A nanobody against a precorrin methylase, mutation by mutation

The target is a precorrin methylase from Rhodobacterales, possibly one domain of it, and the binder is a nanobody.

Target sequence: MKIAGIGFRSGATIGSVLDAMERAGATGLRRLAVPAAKRDDPLISELIAQGFEVTPIPCETLARIATPTQSRISLHVYGTGSVAEACALAAGANSRLLVVRVVSADRMATAALAETGENS

Starting binder sequence: EVQLVESGGGLVQAGGSLRLSCAASGSNFRTSIHRWYRQAPGKQRELVASIISGWGPAYVDSVKGRFTISRDNAENTLYLQMNSLKPEDTAVYYCWDKDIRTNGPGYWGQGTQVTVSS

Here is the predicted structure of the unmutated complex.
Amino acid sequence: MKIAGIGFRSGATIGSVLDAMERAGATGLRRLAVPAAKRDDPLISELIAQGFEVTPIPCETLARIATPTQSRISLHVYGTGSVAEACALAAGANSRLLVVRVVSADRMATAALAETGENS
Amino acid sequence: EVQLVESGGGLVQAGGSLRLSCAASGSNFRTSIHRWYRQAPGKQRELVASIISGWGPAYVDSVKGRFTISRDNAENTLYLQMNSLKPEDTAVYYCWDKDIRTNGPGYWGQGTQVTVSS
């Protein structure tokens, strides 16, 4: 089962998230993982209203996850190299990345794609 | 600047069908989210269906299998096909348009009344 991990900056639009997902090859995918710190952002309500299933990932979980890509902002804010990758990996058991972090054209959102449900 | 005009409401017997239309002007229609909402007397306005290009439609459970949202990008028109209507579907139906590239509240139509009699 596939899931997209999503990071976004204050002021991102639903278009920012959808663009990042499309660039990650996740067009049509409705399972999302986001940082729990963003749970109350109006963008999350908009995504849920569009039929997205949004799983919030606790910050302590994100901080434990090693990621292939790194950003200074993600390290400062979440303690992980990439919040999008960490969210995608954390959302299910035995996850692996299919697509590492990509950035929307407006640079307001990031997406990564993971697959879950395989054994160890 | 976006203006939305609903039409196609009316009185119909239970089990019947209606097709609602929403004509949009001034919209970036192709890059917008489109939704139908409804509001029954004494109740809060509730989402019925939504559509976004590339992700297809979504429906609330109470209308799945009975209602179909669609749109015609060439005519800038949003539709709601309502089949197997029930008295519980009686409400004012509103269309809604929001450009996915903005964080504004979106734009509402004035509503069209749907009344389903038993």

The structures and the changes in binding described here were all computed, each variant being judged by how well a model could form its interface with the target, and nothing was measured. Residues are numbered sequentially along each chain.

The first round combined two mutations, Ile51→Leu in the binder's second binding loop (CDR2) and Arg101→Leu in its third (CDR3). Binding was predicted to go down, and by a large margin, so the starting design remained the running best. Binder Ile51 had only brushed the target's Gln50, and binder Arg101 only the target's Thr13. The variant gave no reliable placement against the target, so its new contacts cannot be read. Such slight contacts do not explain so large a loss, nor can it be assigned to either mutation.

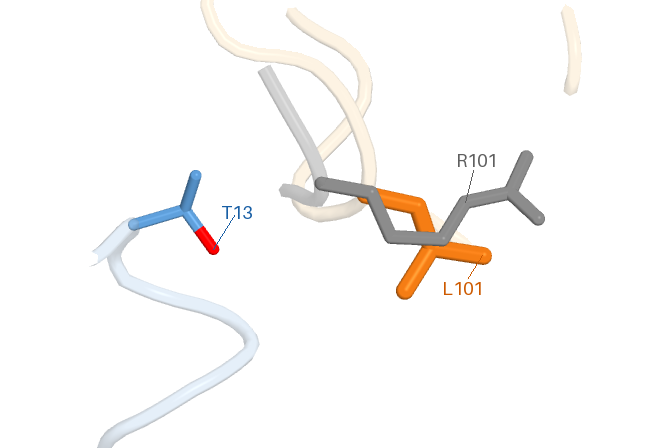
Arg101→Leu near target Thr13, with the old side chain in gray, the new one in orange and the target in blue, the variant laid onto the earlier pose. These views use one predicted model apiece and draw its polar contacts as dashes; the text goes by what most predictions agree on, which may be fewer bonds.

The next round paired Ser50→His in CDR2 with Trp96→Arg in CDR3. This variant was predicted to bind the target less tightly than the running best, a plain loss, and it was dropped. Binder Ser50 had sat lightly against the target's Ala49 and Gln50, while Trp96 had no steady contact with the target. The model did not settle on a trustworthy interface for the pair. Histidine is much larger than serine and may have fitted poorly there, though the change at Trp96 could equally be responsible.

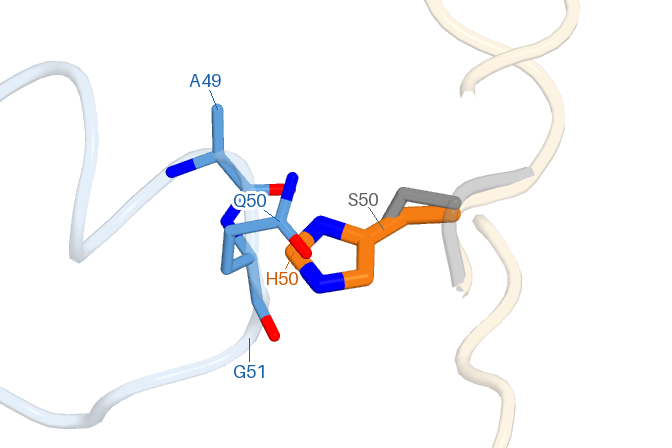
Ser50→His beside target residues Ala49, Gln50 and Gly51, with the variant laid onto the earlier pose.

Two glycines in CDR2 were then replaced together, Gly54→Asp and Gly56→Ser. The substitutions were predicted to reduce affinity for the target, and strongly, so the starting design was kept. Gly54 had lightly touched the target's Thr27 and Gly28, and the backbone of Gly56 had hydrogen-bonded to the target's Arg30. Neither new residue could be placed with confidence. Both mutations add a side chain where there had been none, which may have disturbed the loop, but the round does not show which one mattered.

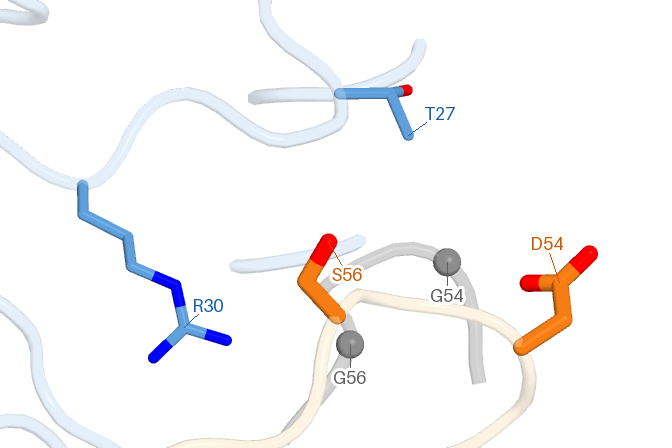
Gly54→Asp and Gly56→Ser near target residues Thr27 and Arg30, with the variant laid onto the earlier pose.

Arg35→Trp, at the end of CDR1, came with Arg101→Ile in CDR3. Computationally, the binder carrying both compared very unfavorably with the running best, which stood unchanged. Binder Arg35 had lain close to the target's Glu46, Ala49 and Gln50, with only light contact, and Arg101 had again just reached Thr13. No dependable pose emerged. Tryptophan removes a positive charge from the neighborhood of the acidic Glu46, a likely part of the cost, although the second mutation clouds the reading.

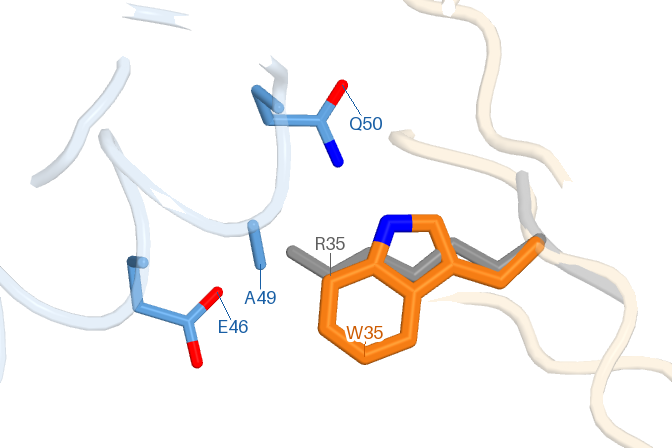
Arg35→Trp near target residues Glu46, Ala49 and Gln50, with the variant laid onto the earlier pose.

Gly54→Pro in CDR2 was joined to Ile100→Thr in CDR3. Binding was predicted to go up, a plain gain, and the double mutant became the running best. Pro54 now packed against the target's Glu22 and Thr27, which Gly54 had at most grazed, and the neighboring binder Trp55 also gained packing on Glu22. Thr100 kept its backbone hydrogen bonds to the target's Thr13 and Gly15 and its packing on Ile14, but lost Ile100's packing on Gly15. The added surface of proline probably helped; the part played by threonine is unresolved.

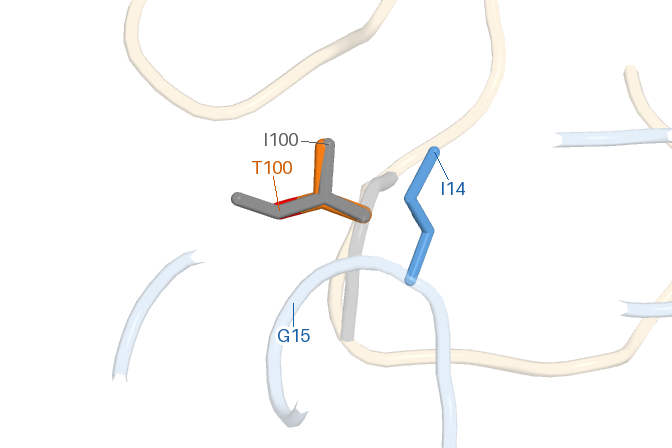
Ile100→Thr beside target residues Ile14 and Gly15.

On this new background, Ser50→Met and Ile52→Leu were tried together in CDR2. The variant was predicted to bind far less tightly than the running best, and it was not carried forward. The side chain of binder Ser50 had hydrogen-bonded to the target's Gln50 and to the backbone of Ala49; Met50 only packed on Gln50. Leu52 kept Ile52's packing on the target's Leu18 and added Phe52. Elsewhere, binder Lys98 lost its salt bridge with Glu46, and Asn103 its hydrogen bond to the backbone of Ala12. Methionine cannot replace serine's hydrogen bonds, which may account for part of the loss.

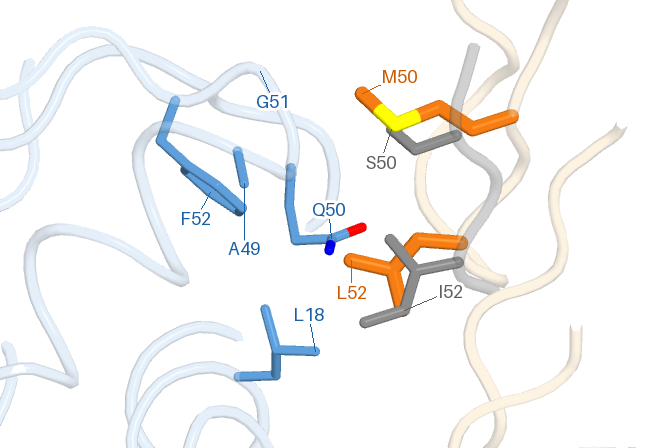
Ser50→Met and Ile52→Leu near target residues Leu18, Ala49, Gln50, Gly51 and Phe52.

Pro57→Met, at the far end of CDR2, was tested alone. The substitution was predicted to reduce affinity for the target, a plain drop, and Pro57 was retained. Before and after, this position made only passing contact with the target's Arg30, so its own contacts do not explain the result. The model did lose others: binder Leu47 no longer packed on Ala49, Ser50 no longer hydrogen-bonded to Gln50, and Pro54 no longer packed on Thr27.

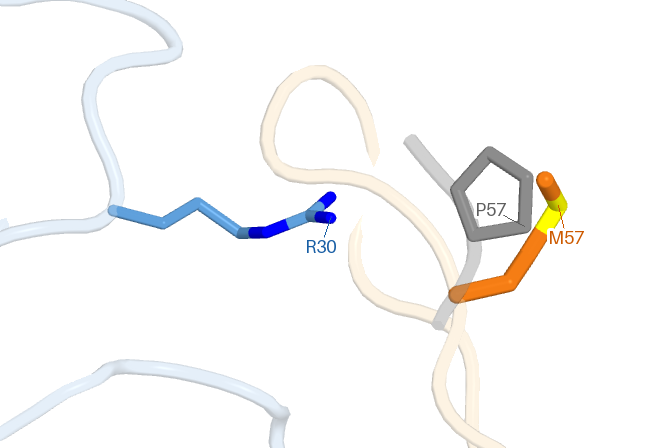
Pro57→Met near target Arg30.

Asn103→Ala, in CDR3, was also a single mutation. Computationally, the binder carrying it compared very unfavorably with the running best, and asparagine stayed. The side chain of Asn103 had hydrogen-bonded to the backbone of the target's Gly11 and Ala12 and packed on Thr13; Ala103 kept only a faint contact with Thr13. Alanine has no polar group in its side chain to make those hydrogen bonds, which probably explains much of the loss.

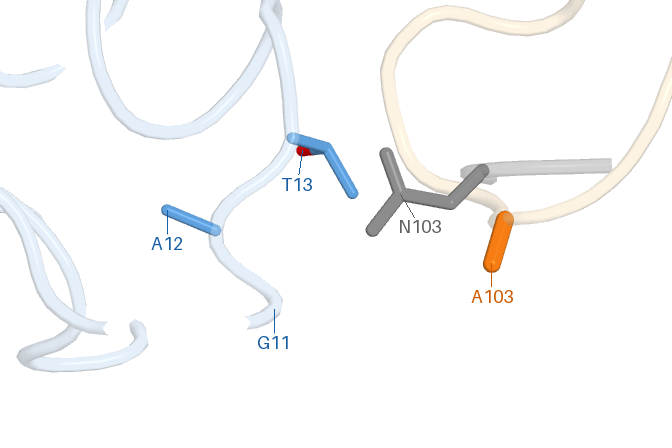
Asn103→Ala near target residues Gly11, Ala12 and Thr13.

Ser50→Met returned, this time with Arg101→Leu. Binding was predicted to go down sharply, and the running best was unchanged. Binder Ser50 had its hydrogen bonds to the target's Gln50 and the Ala49 backbone to lose, while Arg101 had little more than a touch on Thr13. The variant's interface could not be modelled reliably. The missing hydrogen bonds at position 50 again offer a plausible reason, but not a proven one with two mutations present.

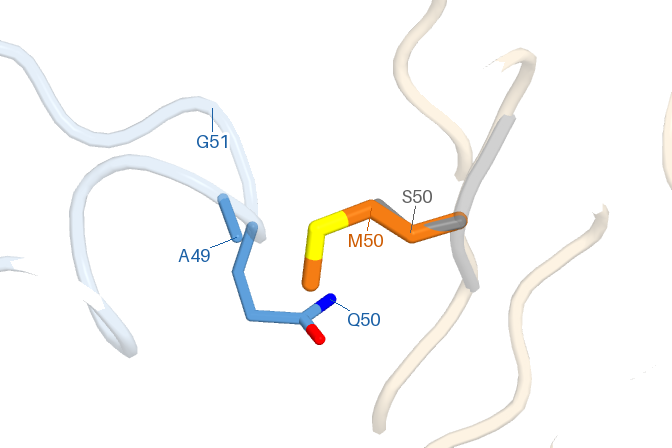
Ser50→Met near target residues Ala49, Gln50 and Gly51, with the variant laid onto the earlier pose.

Arg35→Leu then tested the end of CDR1 by itself. The variant was predicted to bind the target far less tightly than the running best, so Arg35 was kept. In the running best, Arg35 hydrogen-bonded to the target's Gln50; with leucine, no interface could be placed confidently. Leucine has neither the charge nor the hydrogen-bonding groups of arginine, and this is the likely cause.

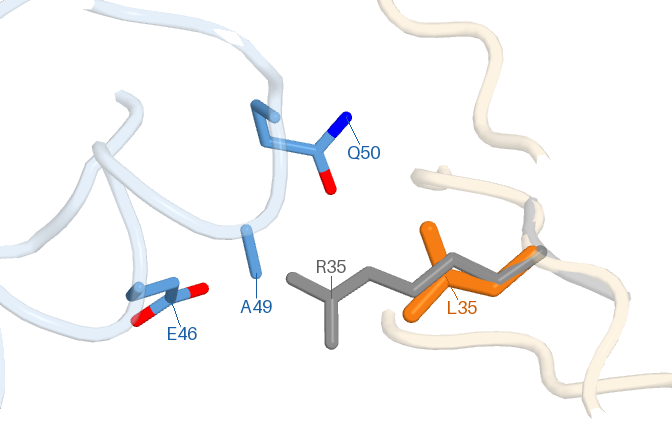
Arg35→Leu near target residues Glu46, Ala49 and Gln50, with the variant laid onto the earlier pose.

Ile33→Ser, also in CDR1, was the next single mutation. It was predicted to reduce affinity for the target by a large margin, and isoleucine remained. Binder Ile33 had packed on the target's Ile14 and Gln50, and the serine variant yielded no trustworthy pose. Serine is small and polar, so it probably gave up most of that hydrophobic packing.

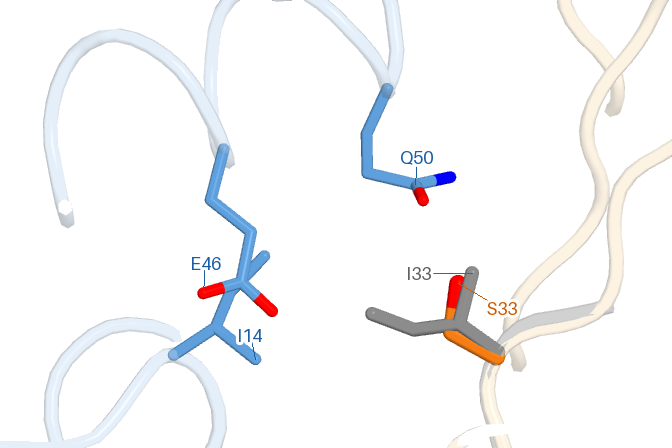
Ile33→Ser near target residues Ile14, Glu46 and Gln50, with the variant laid onto the earlier pose.

Two neighbors in CDR3 changed together, Arg101→Ser and Thr102→Gln. Computationally, the double mutant bound unfavorably compared with the running best, a plain loss, and it was set aside. All four side chains, old and new, made no more than marginal contact with the target's Thr13. The contacts do not explain the drop.

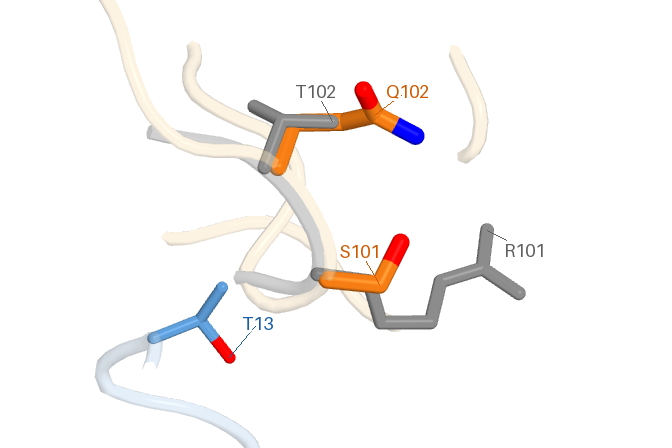
Arg101→Ser and Thr102→Gln near target Thr13.

Pro54→Gly, a return to the starting residue in CDR2, was paired with Arg101→Lys in CDR3. Binding was predicted to go down, again plainly, and Pro54 was kept. Gly54 lost the packing on the target's Glu22 and Thr27, leaving light contact with Thr27 and Gly28. Lys101 touched Thr13 as weakly as arginine had. Binder Ser50 also lost its hydrogen bond to the Ala49 backbone, and Lys98 its salt bridge with Glu46. Glycine's missing side chain fits the lost packing, but the pairing leaves the cause open.

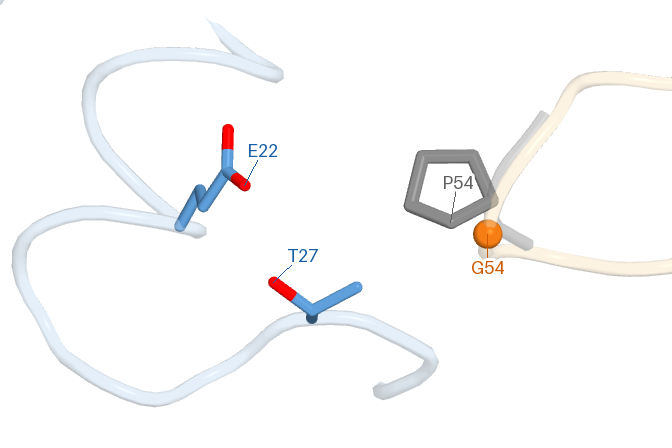
Pro54→Gly near target residues Glu22 and Thr27.

Ser50→Ile isolated position 50 in CDR2. The variant was predicted to bind much less tightly than the running best, which did not change. Ile50 packed on the target's Gln50 but made neither of serine's hydrogen bonds, to Gln50 and to the Ala49 backbone. Binder Trp55 also lost its backbone hydrogen bond to Arg30, and Asn103 its bond to the Ala12 backbone. Isoleucine's purely hydrocarbon side chain cannot hydrogen-bond, the simplest explanation for the loss.

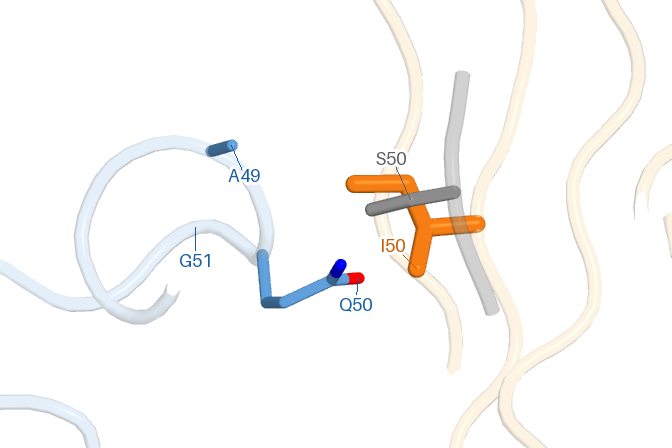
Ser50→Ile near target residues Ala49, Gln50 and Gly51.

Ile33→Tyr brought an aromatic residue to CDR1. The substitution was predicted to enhance affinity for the target, and by a large margin, so it became part of the running best. Tyr33 kept the packing on the target's Ile14 and Gln50 and added a hydrogen bond to Glu46. Binder Arg35 now formed a salt bridge with Glu46, while Lys98 lost its own. Ser50 exchanged its hydrogen bond to Gln50 for packing, and Asn103 lost its bond to the Ala12 backbone. Tyrosine combines a broad ring with a polar hydroxyl, which probably suits a site with both greasy and acidic neighbors.

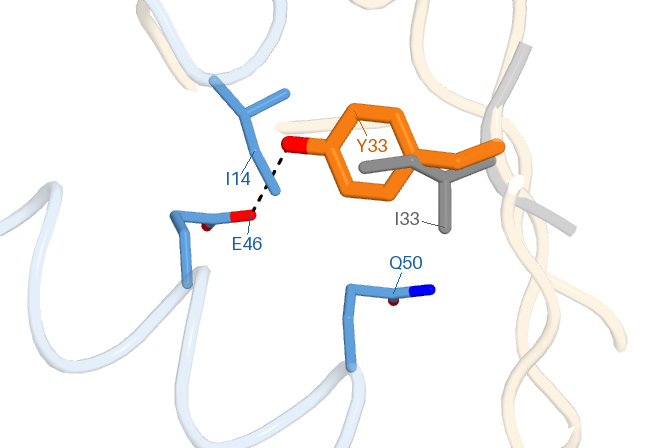
Ile33→Tyr near target residues Ile14, Glu46 and Gln50.

Tyr33→Val was then combined with Pro57→Glu in CDR2. Computationally, this binder compared very unfavorably with the running best, and both residues were restored. Val33 still packed on the target's Gln50 but lost Ile14 and the hydrogen bond to Glu46. Binder Arg35 lost its contacts with Glu46 and Gln50. Glu57 gained a backbone hydrogen bond to the target's Arg30, and Lys98 regained its salt bridge with Glu46, yet these did not offset the predicted loss. Valine is smaller than tyrosine and has no hydroxyl, a probable factor, though Glu57 may have contributed.

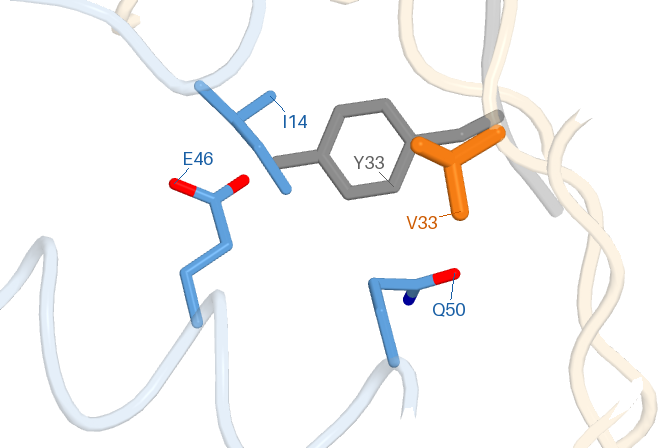
Tyr33→Val near target residues Ile14, Glu46 and Gln50.

Arg35→Tyr and Trp96→Arg were introduced together, in CDR1 and CDR3. Binding was predicted to go down by a large margin, and the running best held. Arg35 had formed a salt bridge with the target's Glu46 and a hydrogen bond to Gln50, while Trp96 had only skimmed Glu46. The variant had no well-defined pose. Tyrosine is uncharged and cannot form that salt bridge, and the new arginine at position 96 evidently did not make up for it.

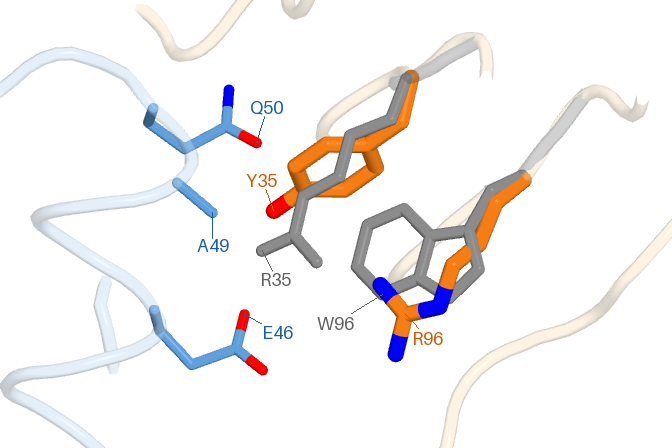
Arg35→Tyr and Trp96→Arg near target residues Glu46, Ala49 and Gln50, with the variant laid onto the earlier pose.

Thr100→Ser and Arg101→Gln altered adjacent CDR3 residues. The pair was predicted to bind the target far less tightly than the running best, and neither was adopted. Thr100 had made backbone hydrogen bonds to the target's Thr13 and Gly15 and packed on Ile14; Arg101 had only grazed Thr13. The model gave no confident arrangement for the variant, so the contacts cannot say why so modest a change cost so much.

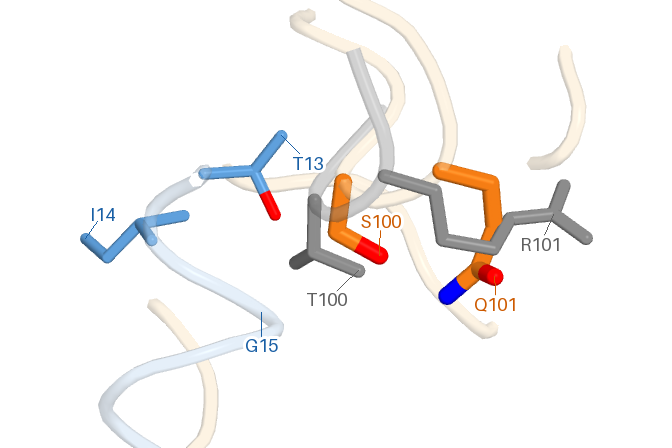
Thr100→Ser and Arg101→Gln near target residues Thr13, Ile14 and Gly15, with the variant laid onto the earlier pose.

The overall best was therefore the design carrying Ile33→Tyr, Gly54→Pro and Ile100→Thr, predicted to bind far better than the start.

Final binder sequence: EVQLVESGGGLVQAGGSLRLSCAASGSNFRTSYHRWYRQAPGKQRELVASIISPWGPAYVDSVKGRFTISRDNAENTLYLQMNSLKPEDTAVYYCWDKDTRTNGPGYWGQGTQVTVSS

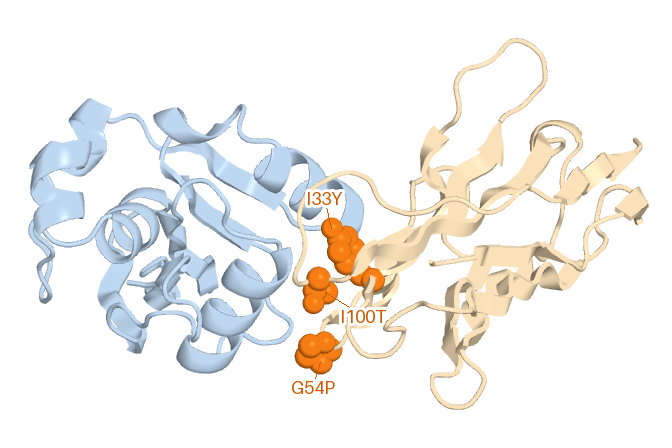
The whole final complex, with the target in pale blue, the binder in pale orange and the side chains that differ from the start as orange spheres.

For this target, the predictions favor a binder that joins hydrophobic packing to a few well-placed polar contacts. At position 33 they favor a large aromatic side chain with a hydroxyl, able to pack on the target's Ile14 and Gln50 and reach Glu46; serine did much worse alone, and valine did so alongside another mutation. Position 35 wants arginine, whose charge suits Glu46: leucine alone was costly, and tryptophan and tyrosine fell in pairs. Position 50 wants small, polar serine, since isoleucine alone lost heavily and neither methionine nor histidine helped in combination. Asn103 is best kept for its side-chain hydrogen bonds to the target's backbone.

Other lessons are less certain. Proline at 54 appears to add useful packing on Glu22 and Thr27, but it was never tested alone. Threonine at 100 arrived with it, and its own effect is unknown. Trp55, never mutated, makes the broadest contacts in the final model, from Leu18 and Met21 to Phe52, and seems worth preserving. Pro57 is better left alone, as methionine lowered predicted binding even though the contact there is slight. Every change at Arg101 accompanied a loss, but always beside another mutation, so caution is wiser than a firm rule. Above all, the predictions warn against trading the polar groups at 35, 50 and 103 for purely hydrophobic side chains.